Mutating a minibinder against Cadherin-6

Cadherin-6 is a calcium-dependent cell adhesion protein. The site addressed here was a patch of its surface loops, rich in charged and polar side chains, and the binder was an 86-residue minibinder.

The target sequence: EFYETFVCEKAKADQLIQTLHAVDKDDPYSGHQFSFSLAPEAASGSNFTIQDNKDNTAGILTRKNGYNRHEMSTYLLPVVISDNDYPVQSSTGTVTVRVCACDHHGNMQSCHAEALIHPLEVLFQ

The starting binder: SEEEALKKLAEKIAPLVFKAIEEAGVDPDYVVYDGSEAELVDDIMYQDTPEEFLEYLENIMKGYKEPEKRELFLKKAKKYVKELLQ

In silico complex, binder last:
């Protein structure tokens, strides 16, 4: 699966850029509660954070004020989704975050602003 | 209006930042989209305060290949903007 979202070069720290929704591919009715985190290799020094909303959604938030596409135009965020069963099962969905030019209202010039209104469905496998 | 006042302030700040770009010898396209002073006005208006704009500059310049030029640019930009504000 390819998960893609966007961040404005002008973004402020702690800004929500995307909402993730965990979807159980095999049992979408189960009512399982999933937790979200970044994979350990990405957690330290990450340019983004994951904020678990505890309702099977999580926010991707910026960690810094300003992103420069000349420095890094694309970030890979390995998001770990874990169930609440014993033994705990987890899966990883990697979200691609692309740095885009934007105007002073935050509207993406080269990116689809509509991607920001809809949760990104990440499969638990 | 508050937006017009912010724009007028941004229009005063942007040329000072470009003066710092020129004096430090940094690539203007690295600092702002298309190396454009008009786009820099947009960058300034996006930030809540001139102080947050200076923090934004510091953050986006962290990866600049020539650290001596980066440091000179940030020093001059901070100086000129702070002098404008008092």

All structures, and all judgments of whether a mutation strengthened, weakened or preserved binding, were computed rather than measured.

In the starting model, the binder's second helix and the following loop lay against target Lys10, Lys12 and His104. Its third helix ran along target Asn65, Gly66 and Asn68, and an earlier loop reached target His70. Each candidate was made by mutating the template, meaning the best binder so far, and was compared with it.

With isoleucine in place of Val31, predicted binding appeared diminished. This loop valine had no stable contact with the target, and the candidate could not be placed reliably, so the contacts did not explain the cost of an extra methylene group.

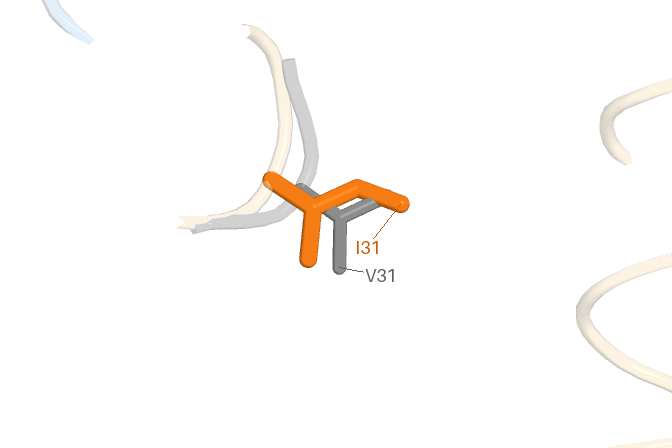
Isoleucine in place of binder Val31, with the old side chain gray and the new one orange; target residues, blue in close-ups, are too distant to appear. Here and below, any dashes link polar atoms that lie close in one sampled model; the text follows the consensus of the predictions, so the two can differ.

For lysine in place of Gln47, the computed outcome relative to the template was a loss. The loop glutamine had hydrogen-bonded to target Asn65, whereas the candidate had no dependable bound position. A positive charge may have been unwelcome so near target Lys10 and Lys12.

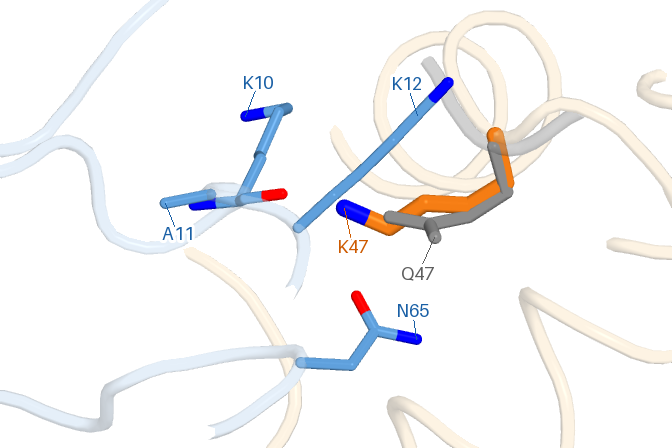
Lysine in place of binder Gln47, overlaid on the template's pose, with target Lys10, Ala11, Lys12 and Asn65.

Glutamine in place of Glu52, with tyrosines in place of Glu55 and Gly63, probably impaired binding, according to the prediction. In the third helix, Glu52 had made a backbone hydrogen bond to target Asn65 and Glu55 had grazed the same residue, while Gly63, in the next loop, had brushed target Glu71. The new complex was uncertain, and no single mutation could be blamed.

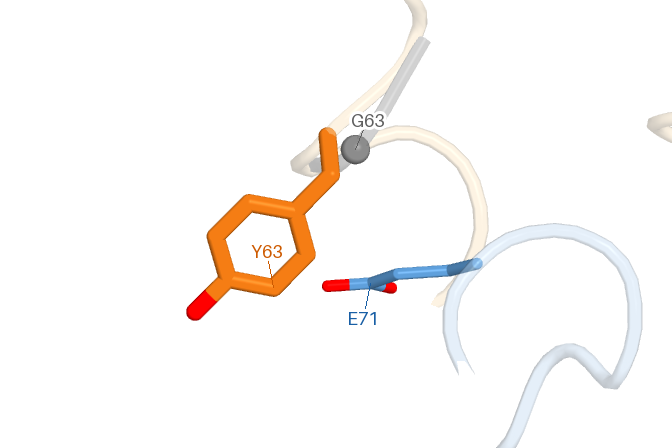
Tyrosine in place of binder Gly63, overlaid on the template's pose, with target Glu71.

The binder next received phenylalanine in place of Gln47, aspartate in place of Glu52 and glutamate in place of Lys62. The predicted outcome was an improvement. Position 47 exchanged its hydrogen bond for packing against target Lys10, Lys12 and Asn65, plausibly because an aromatic ring can lie along the hydrocarbon stems of lysines. Binder Asp52 rested against target Asn65 without the former backbone hydrogen bond. In the third helix, where Lys62 had lacked a lasting partner, Glu62 formed a salt bridge with target Lys64 and touched target Met72.

Elsewhere, binder Tyr30, Tyr46 and Glu55 gained hydrogen bonds to target Glu71, Lys12 and Asn65 respectively, while binder Asp29 lost its bonds to target His70 and binder Tyr30 its backbone bond to target Asn68. The three mutations shared the credit, and this candidate became the template.

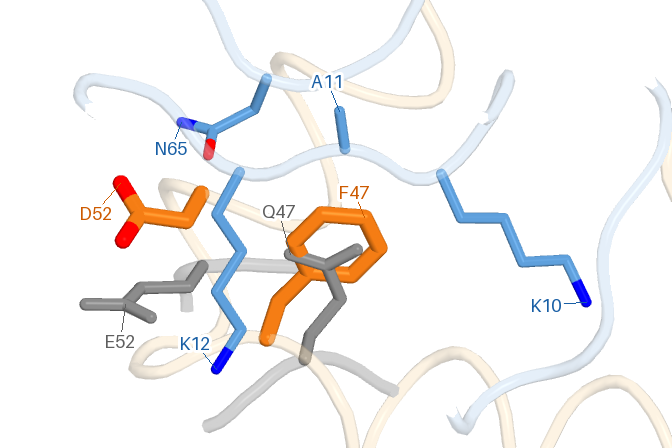
Phenylalanine and aspartate in place of binder Gln47 and Glu52, with target Lys10, Ala11, Lys12 and Asn65.

Threonine in place of Asp42, with arginines in place of Tyr56 and Ile60: a far worse binder by prediction. Among these helical residues, Asp42 had touched target His104, Tyr56 had lain against target Lys10, Asn65 and Gly66, and Ile60 had made a backbone hydrogen bond to target Asn68. No convincing complex emerged, perhaps because the arginines disrupted packing and brought positive charge toward the target's lysines.

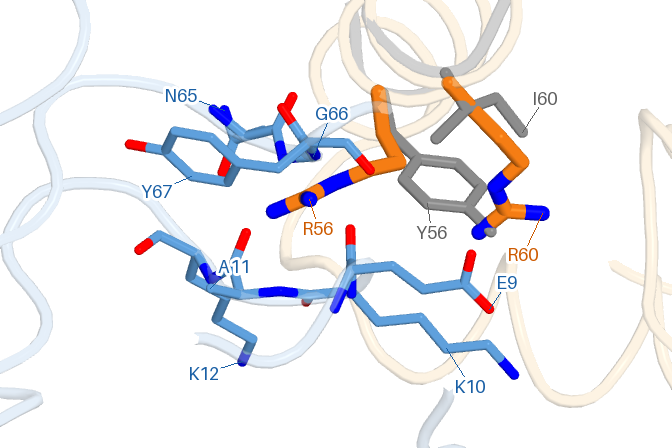
Arginines in place of binder Tyr56 and Ile60, overlaid on the template's pose, with target Glu9 to Lys12 and Asn65 to Tyr67.

With tyrosines in place of Phe47 and Asp52 and isoleucine in place of Met61, modelled binding appeared greatly diminished. The first two positions had both packed against target Asn65, while Met61, in the third helix, had only skimmed target Asn68. Added bulk may have crowded the interface, but the candidate's placement was too uncertain to tell.

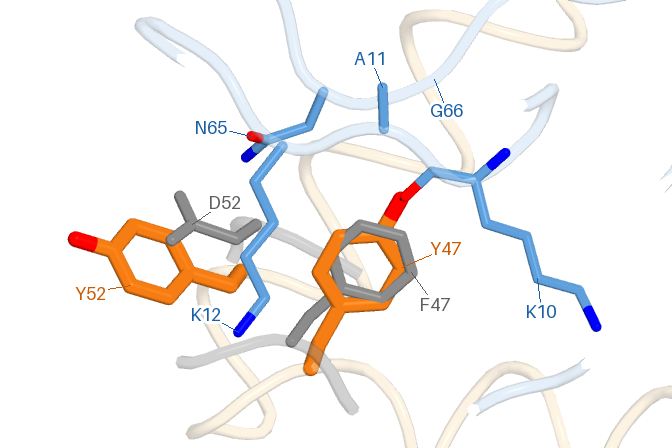
Tyrosines in place of binder Phe47 and Asp52, with target Lys10, Lys12, Asn65 and Gly66.

For histidine in place of Tyr46, tyrosine in place of Asp52 and alanine in place of Glu62, the predicted result against the template was a large loss. Tyr46, at the end of the second helix, had spanned target Lys10, Lys12, His104 and His105. No reliable complex remained to inspect, but histidine offered less surface, tyrosine again added bulk beside target Asn65, and alanine could not form a salt bridge with target Lys64.

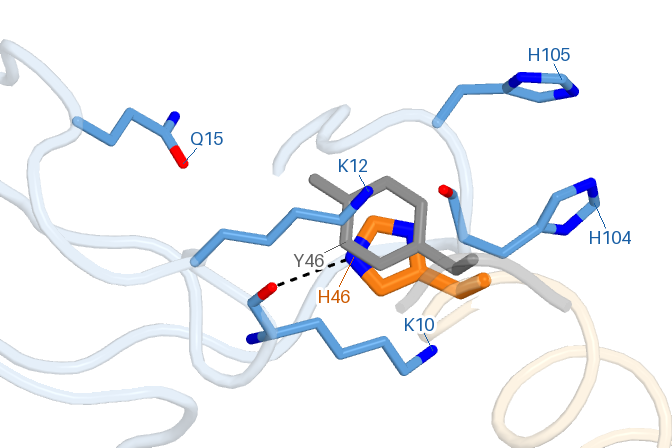
Histidine in place of binder Tyr46, with target Lys10, Lys12, Gln15, His104 and His105.

Valine in place of Tyr46, histidine in place of Phe47 and phenylalanine in place of Tyr56 probably impaired binding severely, as modelled. All three original rings had pressed against target Lys10, and the candidate found no clear seat on the target. Trimming this aromatic cluster was a likely cause, though the individual effects could not be separated.

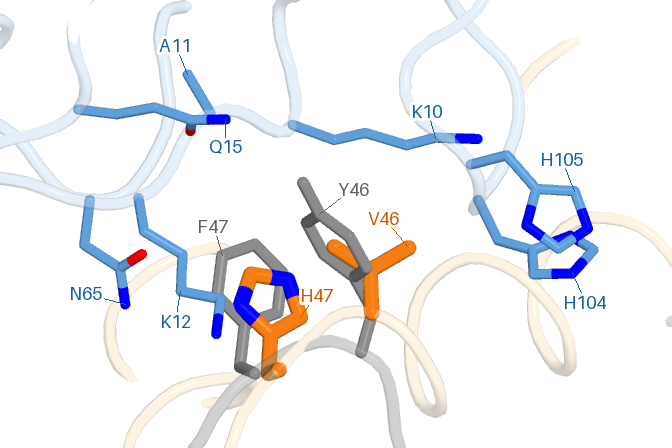
Valine and histidine in place of binder Tyr46 and Phe47, with target Lys10, Lys12, Asn65, His104 and His105.

A single mutation followed, alanine in place of Gly63. The computed outcome was a steep decline. The glycine had made only glancing contact with target Asn68, Glu71 and Met72, yet the candidate could not be positioned with confidence. Glycine fits tight spaces and permits unusual backbone angles, and a need for either would also fit the earlier candidate with tyrosine here.

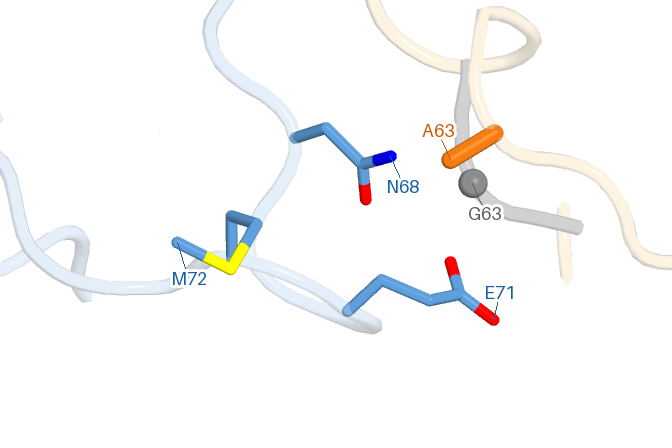
Alanine in place of binder Gly63, with target Asn68, Glu71 and Met72.

Tyrosine in place of Asp29: a weaker predicted binder. Neither the template's aspartate nor the new tyrosine engaged the target consistently from this loop, so the contacts left the result unexplained.

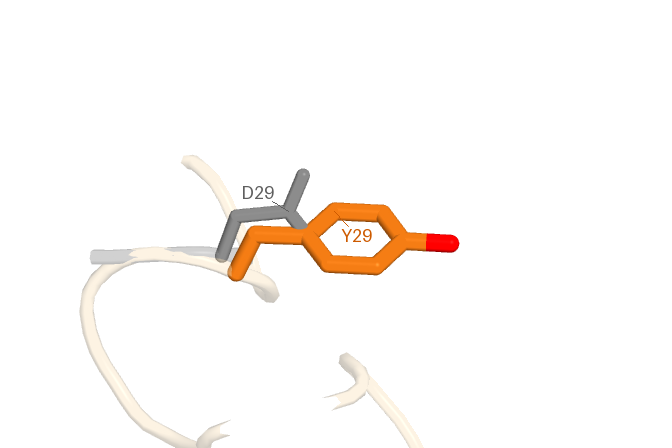
Tyrosine in place of binder Asp29, with no target residue near enough to draw.

With phenylalanine in place of Tyr46, computed binding appeared reduced. The ring still lay against target Lys12 and His104, but its packing with target Lys10 and His105 and the backbone hydrogen bond to target Lys12 were gone. Binder Glu62 also lost its salt bridge. The hydroxyl may have helped seat the whole residue.

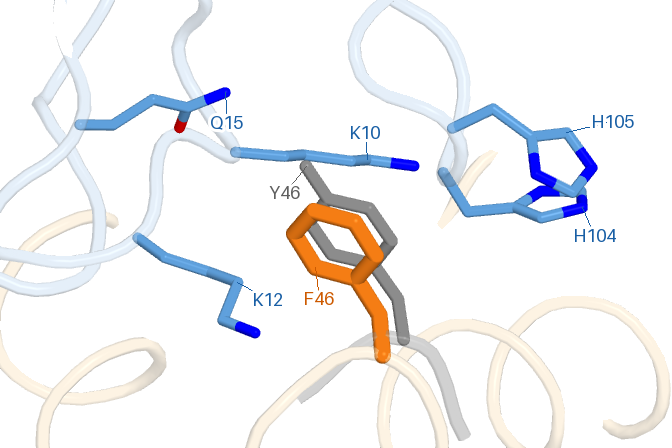
Phenylalanine in place of binder Tyr46, with target Lys10, Lys12, Gln15, His104 and His105.

For tryptophan in place of Tyr46, the predicted outcome compared with the template was a gain. Tryptophan kept the backbone hydrogen bond to target Lys12, packed against target Lys12, His105 and Gly106, and added a hydrogen bond to the backbone of target Lys10. A large ring bearing a hydrogen-bond donor seemed to suit this spot, a description that fits tyrosine and tryptophan but not phenylalanine, valine or the smaller histidine. Binder Glu62 lost its contacts with target Lys64 and Met72, but the mutation was still carried forward.

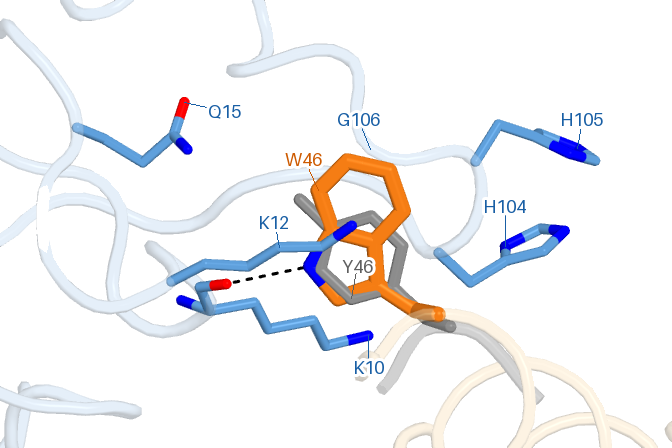
Tryptophan in place of binder Tyr46, with target Lys10, Lys12, His104, His105 and Gly106.

Glutamate in place of Tyr33 probably improved binding, by the computed comparison. Neither residue held a steady contact with the target from this loop position. However, binder Tyr30 gained a hydrogen bond to target Asn68 and packing against target Glu71, and binder Glu62 recovered its salt bridge with target Lys64. The effect was presumably indirect, perhaps through a shift in the loop. This candidate became the template.

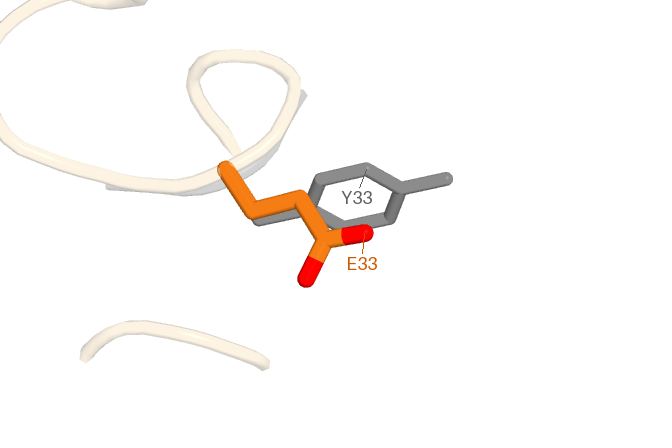
Glutamate in place of binder Tyr33, with no target residue near enough to draw.

The binder was then given methionine in place of Glu62. The predicted outcome was a sharp decline. Glutamate had paired with target Lys64 and leaned on target Met72, whereas methionine lay against target Glu71. Binder Tyr30 also lost its hold on target His70 and Glu71. Since the tryptophan candidate had advanced without the salt bridge, the disturbance of Tyr30 may have mattered alongside the missing charge.

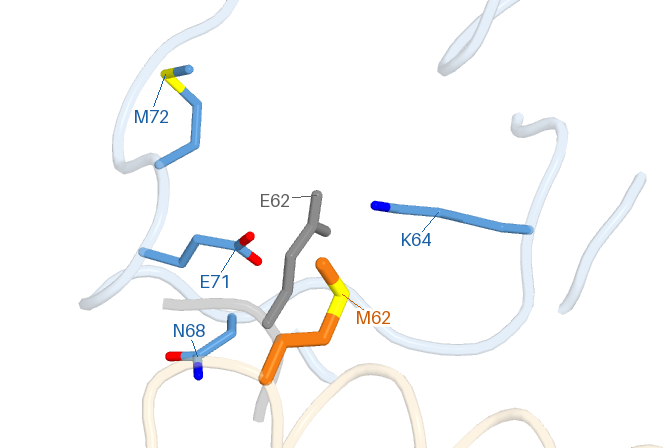
Methionine in place of binder Glu62, with target Lys64, Asn68, Glu71 and Met72.

Tyrosine in place of Asp29, glycine in place of Asp48 and glutamate in place of Lys75: a poorer binder as modelled. Glycine removed a salt bridge from the binder's loop to target Lys12, while positions 29 and 75 had no stable contacts before or after. Binder Glu39 gained a salt bridge with target Lys10, but binder Tyr30 let go of target Glu71, and binder Asn59 of target Lys64. Tyrosine at 29 had already been unfavorable alone, so the glycine could not be singled out.

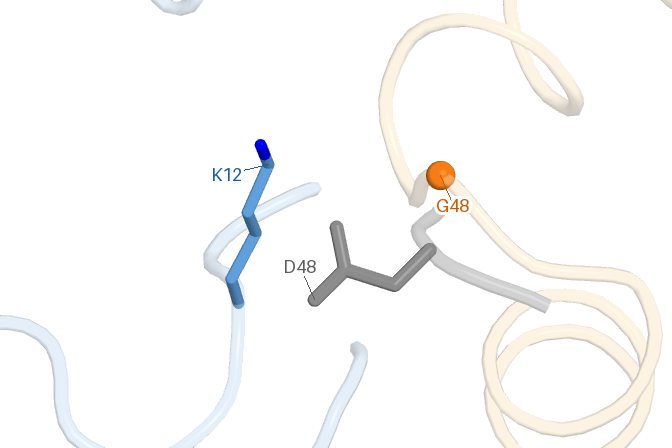
Glycine in place of binder Asp48, with target Lys12.

With tyrosine in place of Trp46, alanine in place of Phe47 and lysine in place of Glu62, predicted binding appeared much weaker. There was no trustworthy model of the complex, but each mutation had a plausible cost. Tyrosine undid an earlier gain, alanine removed the ring that had met target Lys10, Lys12 and Asn65, and lysine set a like charge near target Lys64.

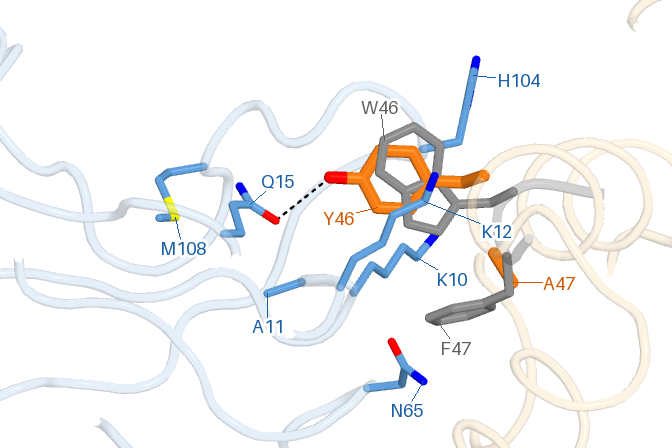
Tyrosine and alanine in place of binder Trp46 and Phe47, with target Lys10, Lys12, Asn65 and His104.

For glutamate in place of Lys75 alone, the computed outcome against the template was roughly a wash. This fourth-helix position had no persistent target contact with either charge, and the template stayed as it was. The result suggested that the earlier loss involving this mutation had come from position 29, position 48 or both.

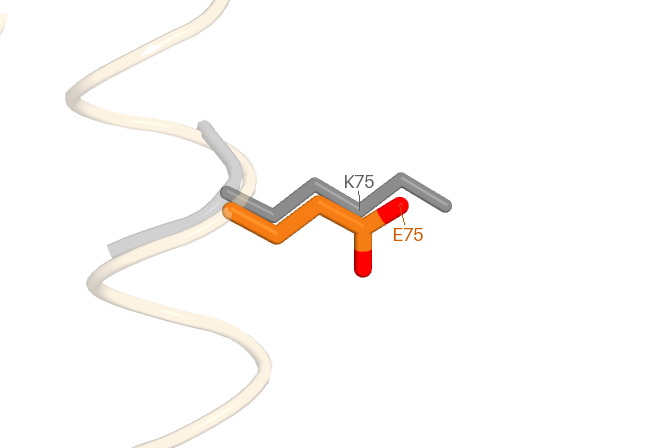
Glutamate in place of binder Lys75, with no target residue near enough to draw.

Lysine in place of Glu39, leucine in place of Phe47 and arginine in place of Tyr56 were predicted to impair binding greatly. Leucine retained only the contact with target Lys12 and arginine only that with target Asn65, while position 39, in the second helix, had no steady partner either way. Binder Trp46 gained packing against target Lys10, but binder Tyr30 parted from target Glu71, and binder Asn59 from target Gly66. Flat rings apparently bridged the two target loops better than their replacements did.

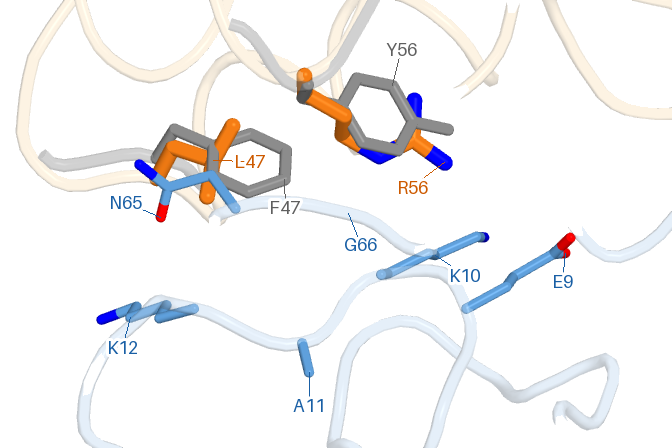
Arginine and leucine in place of binder Tyr56 and Phe47, with target Glu9 to Lys12, Asn65 and Gly66.

The best design overall carried glutamate in place of Tyr33, tryptophan in place of Tyr46, phenylalanine in place of Gln47, aspartate in place of Glu52 and glutamate in place of Lys62. It was predicted to bind far better than the starting binder, and its interface was modelled with confidence.

Its sequence: SEEEALKKLAEKIAPLVFKAIEEAGVDPDYVVEDGSEAELVDDIMWFDTPEDFLEYLENIMEGYKEPEKRELFLKKAKKYVKELLQ

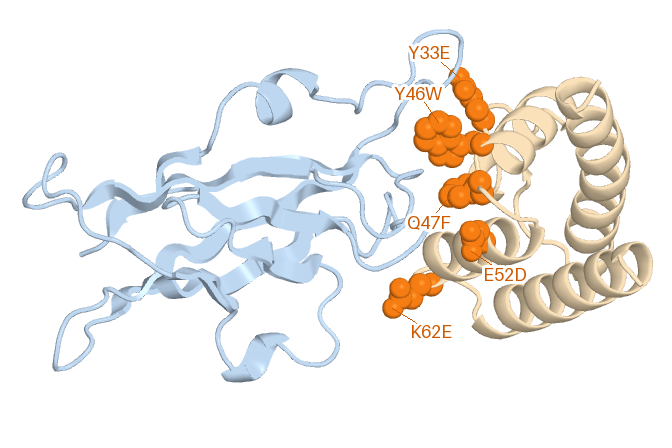
The whole final complex, with the target pale blue, the binder pale orange and the side chains that differ from the start as orange spheres.

Against this target, the predictions favored aromatic rings around target Lys10 and Lys12, supported by acidic side chains. Binder position 46 did best with tryptophan, a large ring able to donate a hydrogen bond. Phenylalanine at 47 and tyrosine at 56 linked target Lys10 to target Asn65, although both positions were only changed alongside others. Binder Asp43, Asp48 and Glu62 paired with target Lys10, Lys12 and Lys64 respectively. Binder Asp52, Glu55, Asn59 and Ile60 lined the target loop from Lys64 to Asn68, and binder Tyr30 hydrogen-bonded to target Asn68 and Glu71, apparently helped by glutamate at binder position 33.

The predictions disfavored candidates that put positive charge near the target's lysines, shrank the aromatic cluster or removed the acids at binder positions 48 and 62. They also favored keeping binder Asp29, Val31 and especially Gly63, where single mutations lowered expected binding even though these residues had little or no contact with the target at the time.